Interviewer: How does a small helical protein grip a surface where greasy side chains lie among polar and charged ones? That is the problem posed by this site on the head-to-tail stopper from unclassified Caudoviricetes.

The target sequence is: MSAREELAGIIGGKLIMRSSMTETADAILAAGYRKPRTITTAKELDALPDGSIVAGDWATYQLVFGSWVTLGGPGTVQPTLPATVLHEPEKRA

The starting minibinder, 85 residues long, is: SEIERIEAEIRNLNPRLTRLIVQLEKSSGGEADRIKEEIKETISEIREKMRELISYGVLVTEQIRAFREILESHGAEEMAKLAAQ

This is the structural model for those sequences.
Amino acid sequence: MSAREELAGIIGGKLIMRSSMTETADAILAAGYRKPRTITTAKELDALPDGSIVAGDWATYQLVFGSWVTLGGPGTVQPTLPATVLHEPEKRA
Amino acid sequence: SEIERIEAEIRNLNPRLTRLIVQLEKSSGGEADRIKEEIKETISEIREKMRELISYGVLVTEQIRAFREILESHGAEEMAKLAAQ
Repeated sequence: MSAREELAGIIGGKLIMRSSMTETADAILAAGYRKPRTITTAKELDALPDGSIVAGDWATYQLVFGSWVTLGGPGTVQPTLPATVLHEPEKRA
Repeated sequence: SEIERIEAEIRNLNPRLTRLIVQLEKSSGGEADRIKEEIKETISEIREKMRELISYGVLVTEQIRAFREILESHGAEEMAKLAAQ
């Protein structure tokens, strides 16, 4: 099932139940749909849980056991800032 | 392929980690210390194989999810922090 189909189902179901707009938004968020966010500080990078994926200016990085690893690259490197969060595991939700 | 081999190795290590954690819950004293060391070694091996996948351009999102589920199911997150050293 695609994200579009899943969202349409959530919205349609809440409309049938005559749910409030807030209840519908909560259901969308509970299904894991989130606004993309940009982080600008090292503190924000340090707060991301293992498995998080960010895109910086030069590369995409994944956090593996406390170390950022460059996708397709040979080493660990702190992501460049600002960085866009592409994936954030549920622990931070 | 090499990517498939590494992925399979992680899948084989996950049940080993689960068995060691269950054994630790039932142990004490020197036996517990020995099992903790085996857990650290197993976690370190999983970590290195994840880093190998990323070096090939393969994200390890599902592997980290599976790993976290094992540790959270048994309250063993402290072991993951030790292995990251």

Designer: It has to cover the nonpolar groups while leaving the polar ones suitable partners. Every structure and binding effect discussed here is inferred by computation, with none observed experimentally. Each design is compared with the incumbent, meaning the best design so far.

Interviewer: What does L59I do, in the binder loop between helices 2 and 3?

Designer: It ranks worse. Leu59 rests against the target's Ile53, Gln62 and Leu71, whereas the isoleucine design cannot be placed reliably. Isoleucine is similarly greasy but branches closer to the backbone, so shape may be the difficulty.

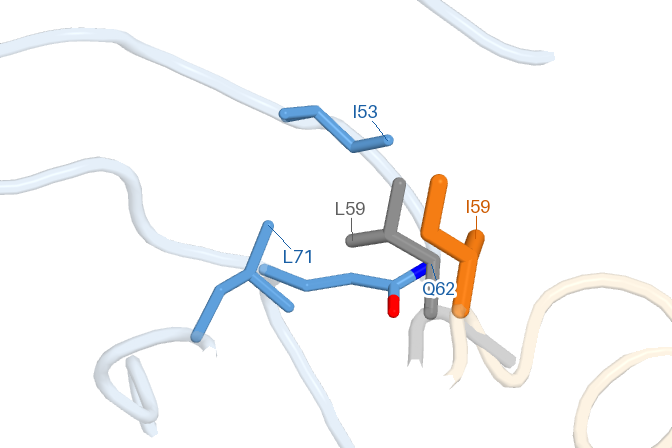
L59I beside target Ile53, Gln62 and Leu71, with the old side chain gray, the new one orange and target residues blue. Only one of the repeated predictions is pictured each time, with dashes for its possible hydrogen bonds; the text counts only contacts that most of the models share.

Interviewer: And V58G, next door?

Designer: That is predicted to diminish binding. Val58 only grazes target Leu71, yet glycine leaves the binding arrangement uncertain. Its flexibility may loosen the loop.

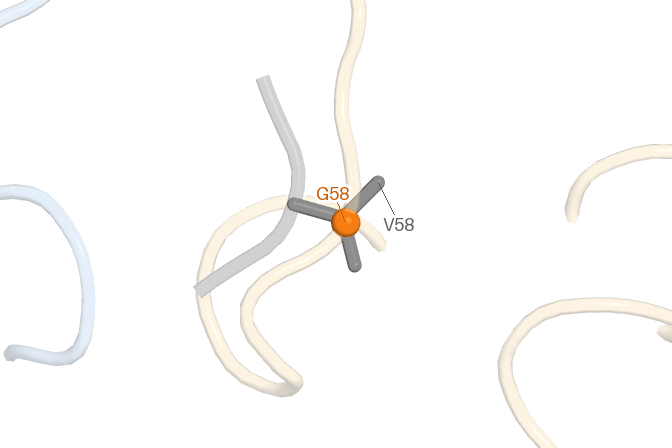
V58G, with no target residue near enough to be drawn.

Interviewer: What about T61E in helix 3?

Designer: The substitution is predicted to be damaging. Thr61 hydrogen-bonds to target Gln62 and lies against target His87. A longer, charged side chain may not fit there, though this design gives no dependable complex to inspect.

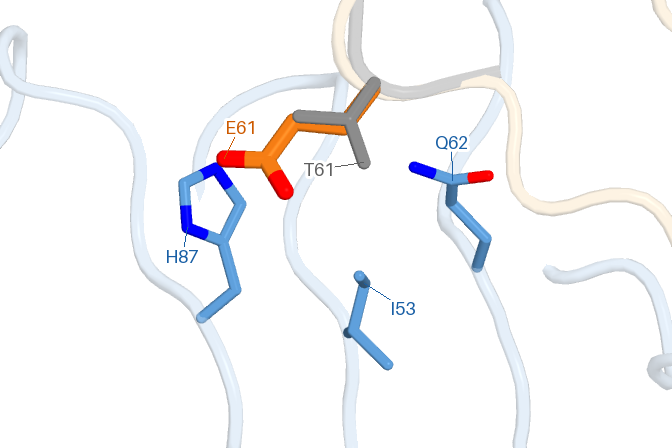
T61E with target Ile53, Gln62 and His87.

Interviewer: Back in the loop, how does V58L fare?

Designer: It ranks worse, and its placement is unclear. Valine's marginal contact with target Leu71 does not explain why both smaller and larger replacements lose ground. Perhaps valine helps set the loop's shape.

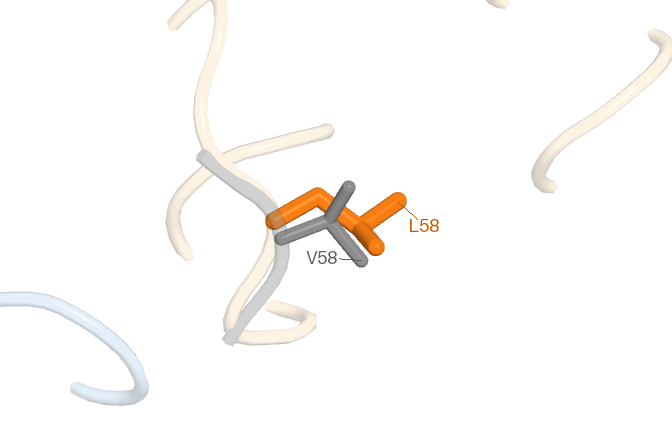
The binder's V58L substitution in close-up.

Interviewer: What happens with I54M in helix 2?

Designer: The modelled interface improves, and this design becomes the incumbent. Methionine keeps isoleucine's packing against target Val69 and Leu71, along with the backbone-to-backbone hydrogen bond to target Gly72, and also reaches target Gln62. Its longer, flexible chain probably fills the space more completely.

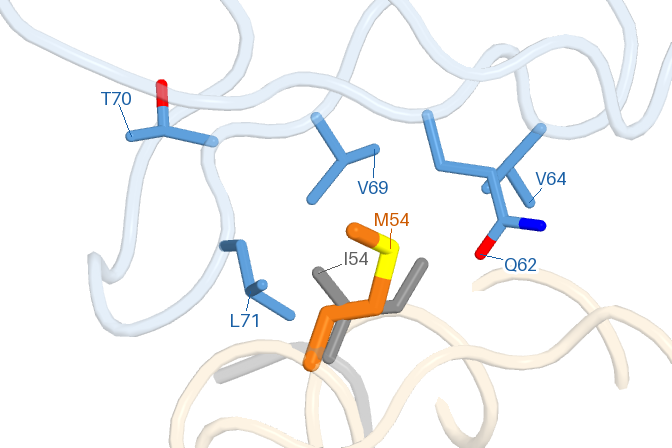
I54M among target Gln62, Val64, Val69, Thr70 and Leu71.

Interviewer: And R68Y in helix 3?

Designer: It is predicted to boost binding greatly, so it is carried forward with Met54. Arg68 merely brushes the target's Glu90 and Lys91. Tyrosine hydrogen-bonds to target Asp50 and lies against both that residue and target Arg92. A broad ring with a polar tip seems well suited to these charged loop residues.

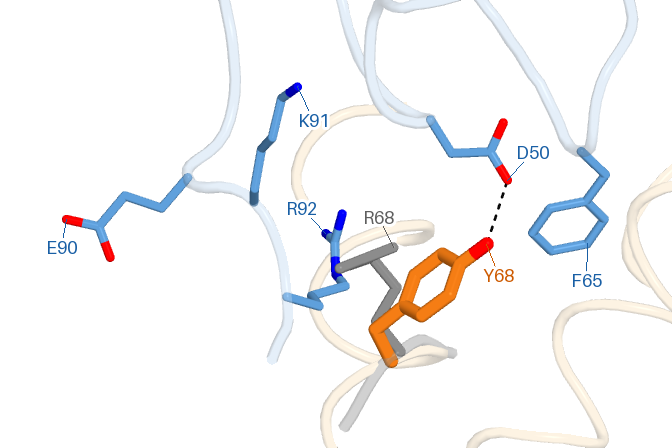
R68Y with target Asp50, Phe65, Glu90, Lys91 and Arg92.

Interviewer: What comes of F67A, one position earlier?

Designer: That design ranks far worse. Phe67 sits against Phe65 in a target loop, and with alanine no convincing complex emerges. A methyl group presumably cannot replace the contact between two aromatic rings.

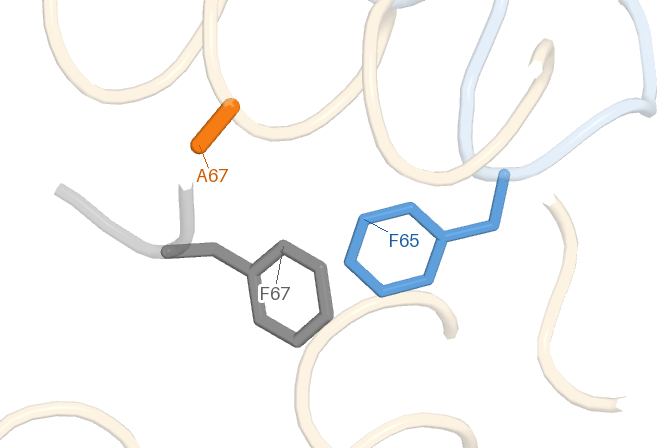
F67A beside target Phe65.

Interviewer: How about Y68E?

Designer: The modelled interaction gets weaker. Tyrosine's hydrogen bond and packing disappear, and glutamate brings a negative charge close to target Asp50. Repulsion probably adds to the cost of losing the ring.

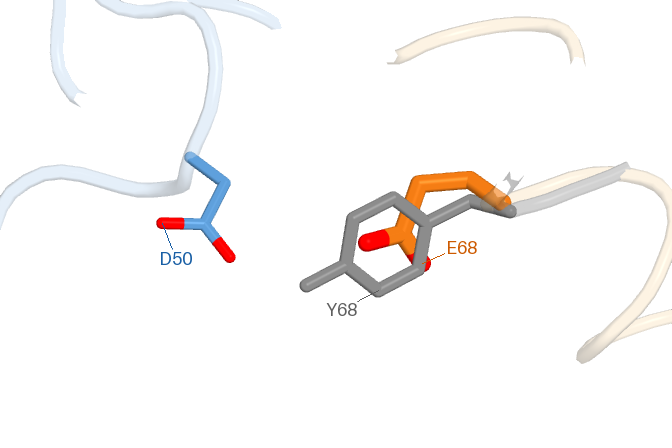
Y68E beside target Asp50.

Interviewer: What does R51Y do in helix 2?

Designer: It is predicted to be advantageous, and joins Met54 and Tyr68 in the incumbent. Arg51 only skims the target's Ser67, Val69 and Thr76, while tyrosine settles onto its Val64, Val69 and Thr76. The ring likely covers those nonpolar groups better than charged arginine can. The gain comes even though binder Ile46 loses contact with target Phe65.

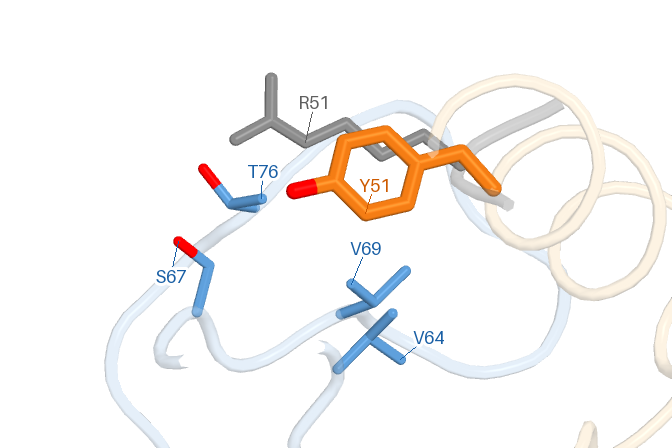
R51Y with target Val64, Ser67, Val69 and Thr76.

Interviewer: And M54H, a turn along that helix?

Designer: The modelled interface deteriorates sharply. Histidine retains the packing against target Gln62, Val69 and Leu71 and the backbone bond to target Gly72, and even adds a hydrogen bond to that glutamine. The contacts therefore do not explain the drop. One possibility is that stripping water from a polar ring costs more than the new bond repays.

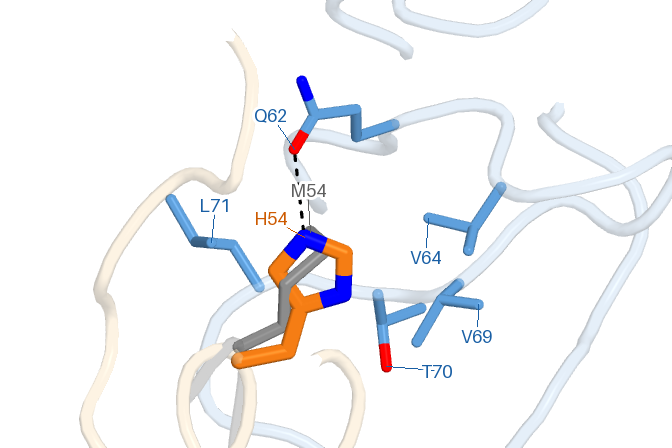
M54H among target Gln62, Val64, Val69, Thr70 and Leu71.

Interviewer: What about A84V, near the binder's C-terminus?

Designer: It is predicted to be tolerated, ranking about the same. Either residue makes only glancing contact with target Phe65, so the extra bulk apparently has little to press against. The incumbent keeps alanine.

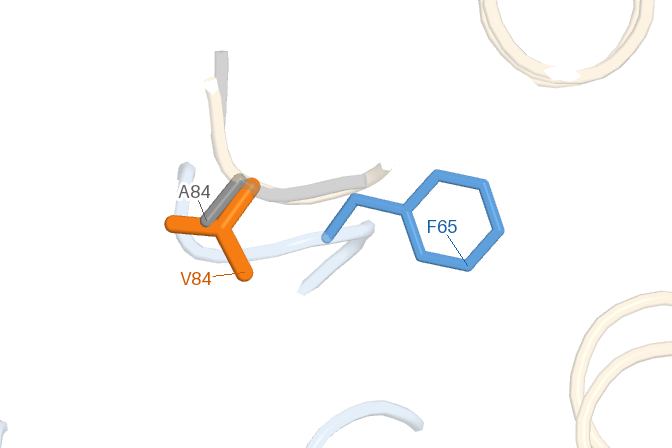
A84V near target Phe65.

Interviewer: Returning to the loop after helix 2, how does L59M do?

Designer: Predicted binding diminishes. Methionine still meets target Ile53 and Leu71 but gives up leucine's contact with target Gln62. Its slender chain may cover this patch less fully than leucine's forked end.

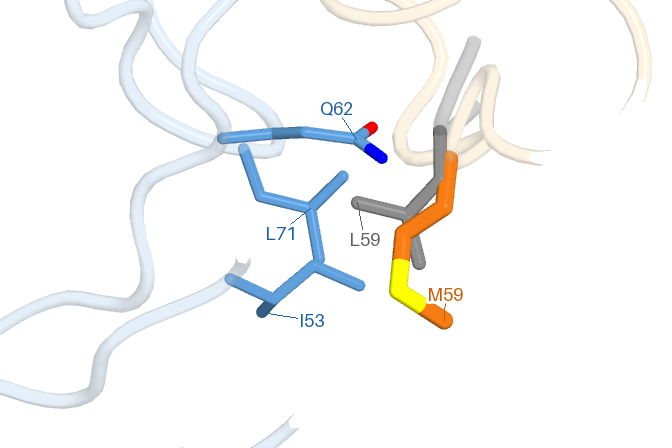
L59M with target Ile53, Gln62 and Leu71.

Interviewer: What does T61E do in the present incumbent?

Designer: Here it ranks far worse. Glutamate trades threonine's hydrogen bond to target Gln62 for a hydrogen bond and packing with target His87, while binder Ile46 regains contact with target Phe65. Both designs with this substitution suggest that a short, neutral partner for the glutamine suits the position better.

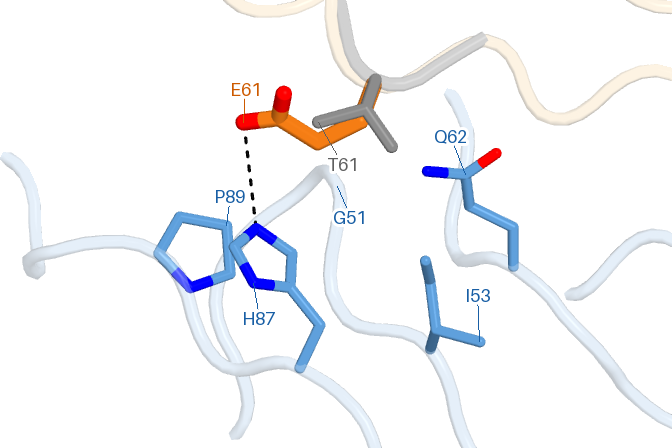
T61E with target Gly51, Ile53, Gln62, His87 and Pro89.

Interviewer: And F67M?

Designer: The modelled interaction gets much weaker. Methionine still touches target Phe65, binder Tyr68 now does too, and binder Glu72 meets target Arg92, so the contacts alone do not account for it. Taken with the alanine design, this points to a need for phenylalanine's flat aromatic surface.

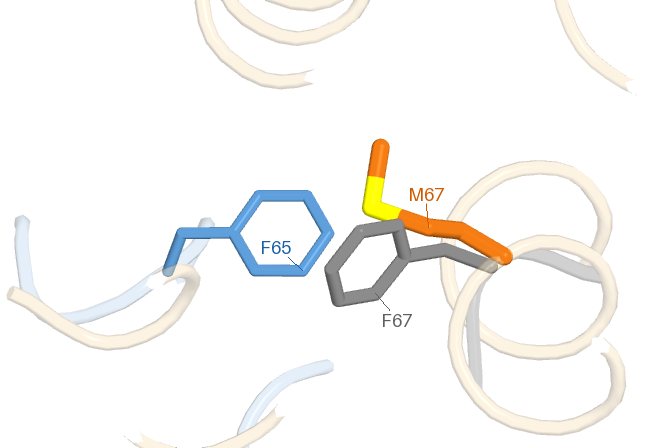
F67M beside target Phe65.

Interviewer: What happens with V60P, just before helix 3?

Designer: It is predicted to be severely damaging. Val60 hydrogen-bonds through its backbone to target Gln62, and the proline design finds no trustworthy placement. Proline lacks an amide hydrogen and restricts backbone geometry, either of which could upset that arrangement.

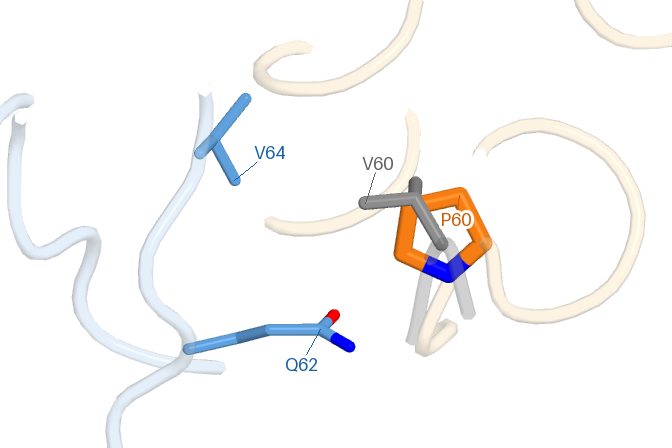
V60P with target Gln62 and Val64.

Interviewer: How does Y68K fare?

Designer: It ranks far worse. Lysine lies against target Asp50 and hydrogen-bonds to its backbone, but tyrosine's packing with target Arg92 is lost, although binder Glu72 now touches that arginine. Since arginine, glutamate and lysine all trail tyrosine here, the ring's fit seems to matter more than offering the aspartate an opposite charge.

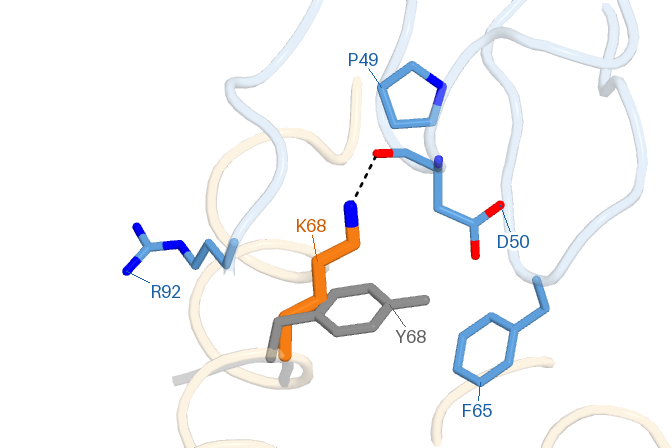
Y68K with target Pro49, Asp50, Phe65 and Arg92.

Interviewer: What about M50I in helix 2?

Designer: That is predicted to diminish binding greatly. Met50 nestles against target Val64 and Phe65, whereas the isoleucine design has no well-defined binding mode. The shorter, branched side chain may lack the reach or flexibility to span them.

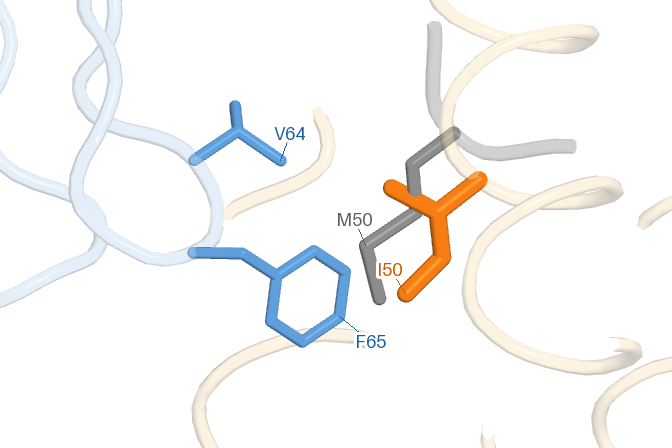
M50I beside target Val64 and Phe65.

Interviewer: And L59S?

Designer: The modelled interface deteriorates markedly. Serine scarcely reaches target Ile53, Gln62 and Leu71, all of which leucine covers. A small polar group probably leaves this largely greasy patch underfilled, and a new contact between binder Met54 and target Val64 does not make up for it.

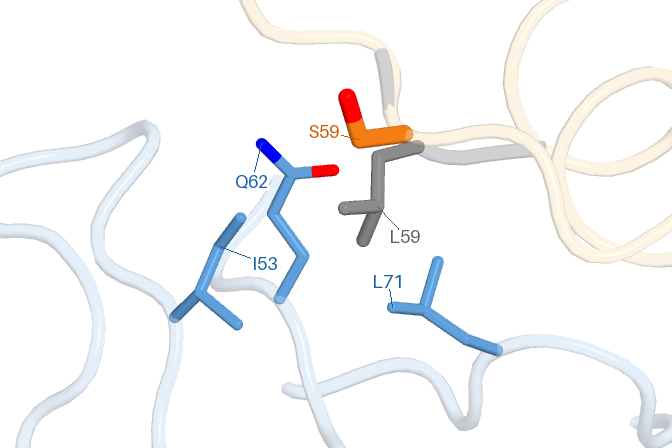
L59S with target Ile53, Gln62 and Leu71.

Interviewer: What does L59F do?

Designer: It is predicted to be tolerated, with no clear gain, so leucine stays. Phenylalanine preserves the contacts with target Ile53, Gln62 and Leu71 and adds target Thr60. There appears to be room for a larger hydrophobic group, provided its shape covers the same patch.

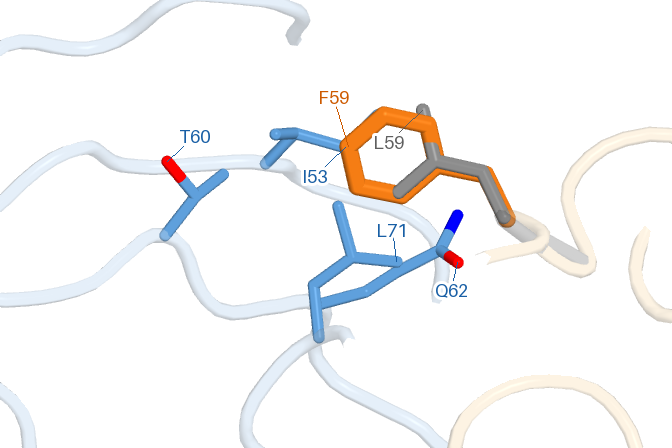
L59F with target Ile53, Thr60, Gln62 and Leu71.

Interviewer: Which design is best overall?

Designer: The one carrying R51Y, I54M and R68Y. It ranks far better than the start, and its interface is predicted with confidence.

Its sequence is: SEIERIEAEIRNLNPRLTRLIVQLEKSSGGEADRIKEEIKETISEIREKMYELMSYGVLVTEQIRAFYEILESHGAEEMAKLAAQ

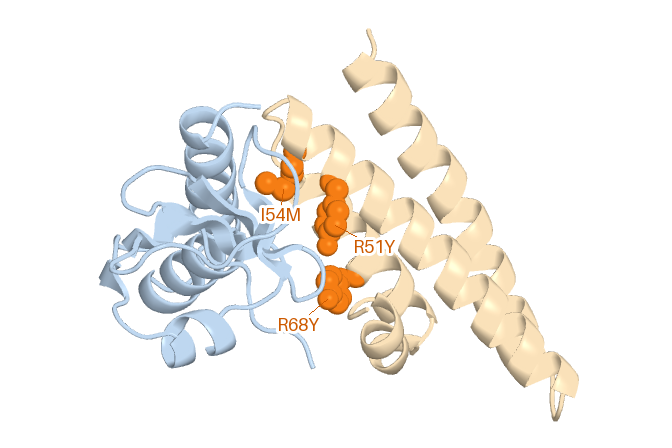
The whole final complex, with the target pale blue, the binder pale orange and side chains that differ from the start as orange spheres.

Interviewer: So what does this target want from a binder?

Designer: The predictions favor well-shaped hydrophobic and aromatic cover, supported by hydrogen bonds. On binder helix 2, that means flexible methionines at 50 and 54 and tyrosine at 51, together covering the target's Val64, Phe65, Val69 and Leu71. In the binder loop, leucine or phenylalanine at 59 spans target Ile53, Gln62 and Leu71, while the binder's Val60 backbone and small, neutral Thr61 hydrogen-bond to that glutamine. On helix 3, the preference is for phenylalanine at 67 against target Phe65, and tyrosine at 68 against target Asp50 and Arg92. Binder Arg47, Ile64 and Ala83 also contribute packing, but their alternatives are untested.

At binder positions, the predictions disfavor isoleucine at 50 or 59, histidine at 54, glycine or leucine at 58, serine or methionine at 59, proline at 60, glutamate at 61, losing the ring at 67, and either charge at 68. They favor side chains that match the shape of each patch, and an extra hydrogen bond or contact does not by itself make a design rank better.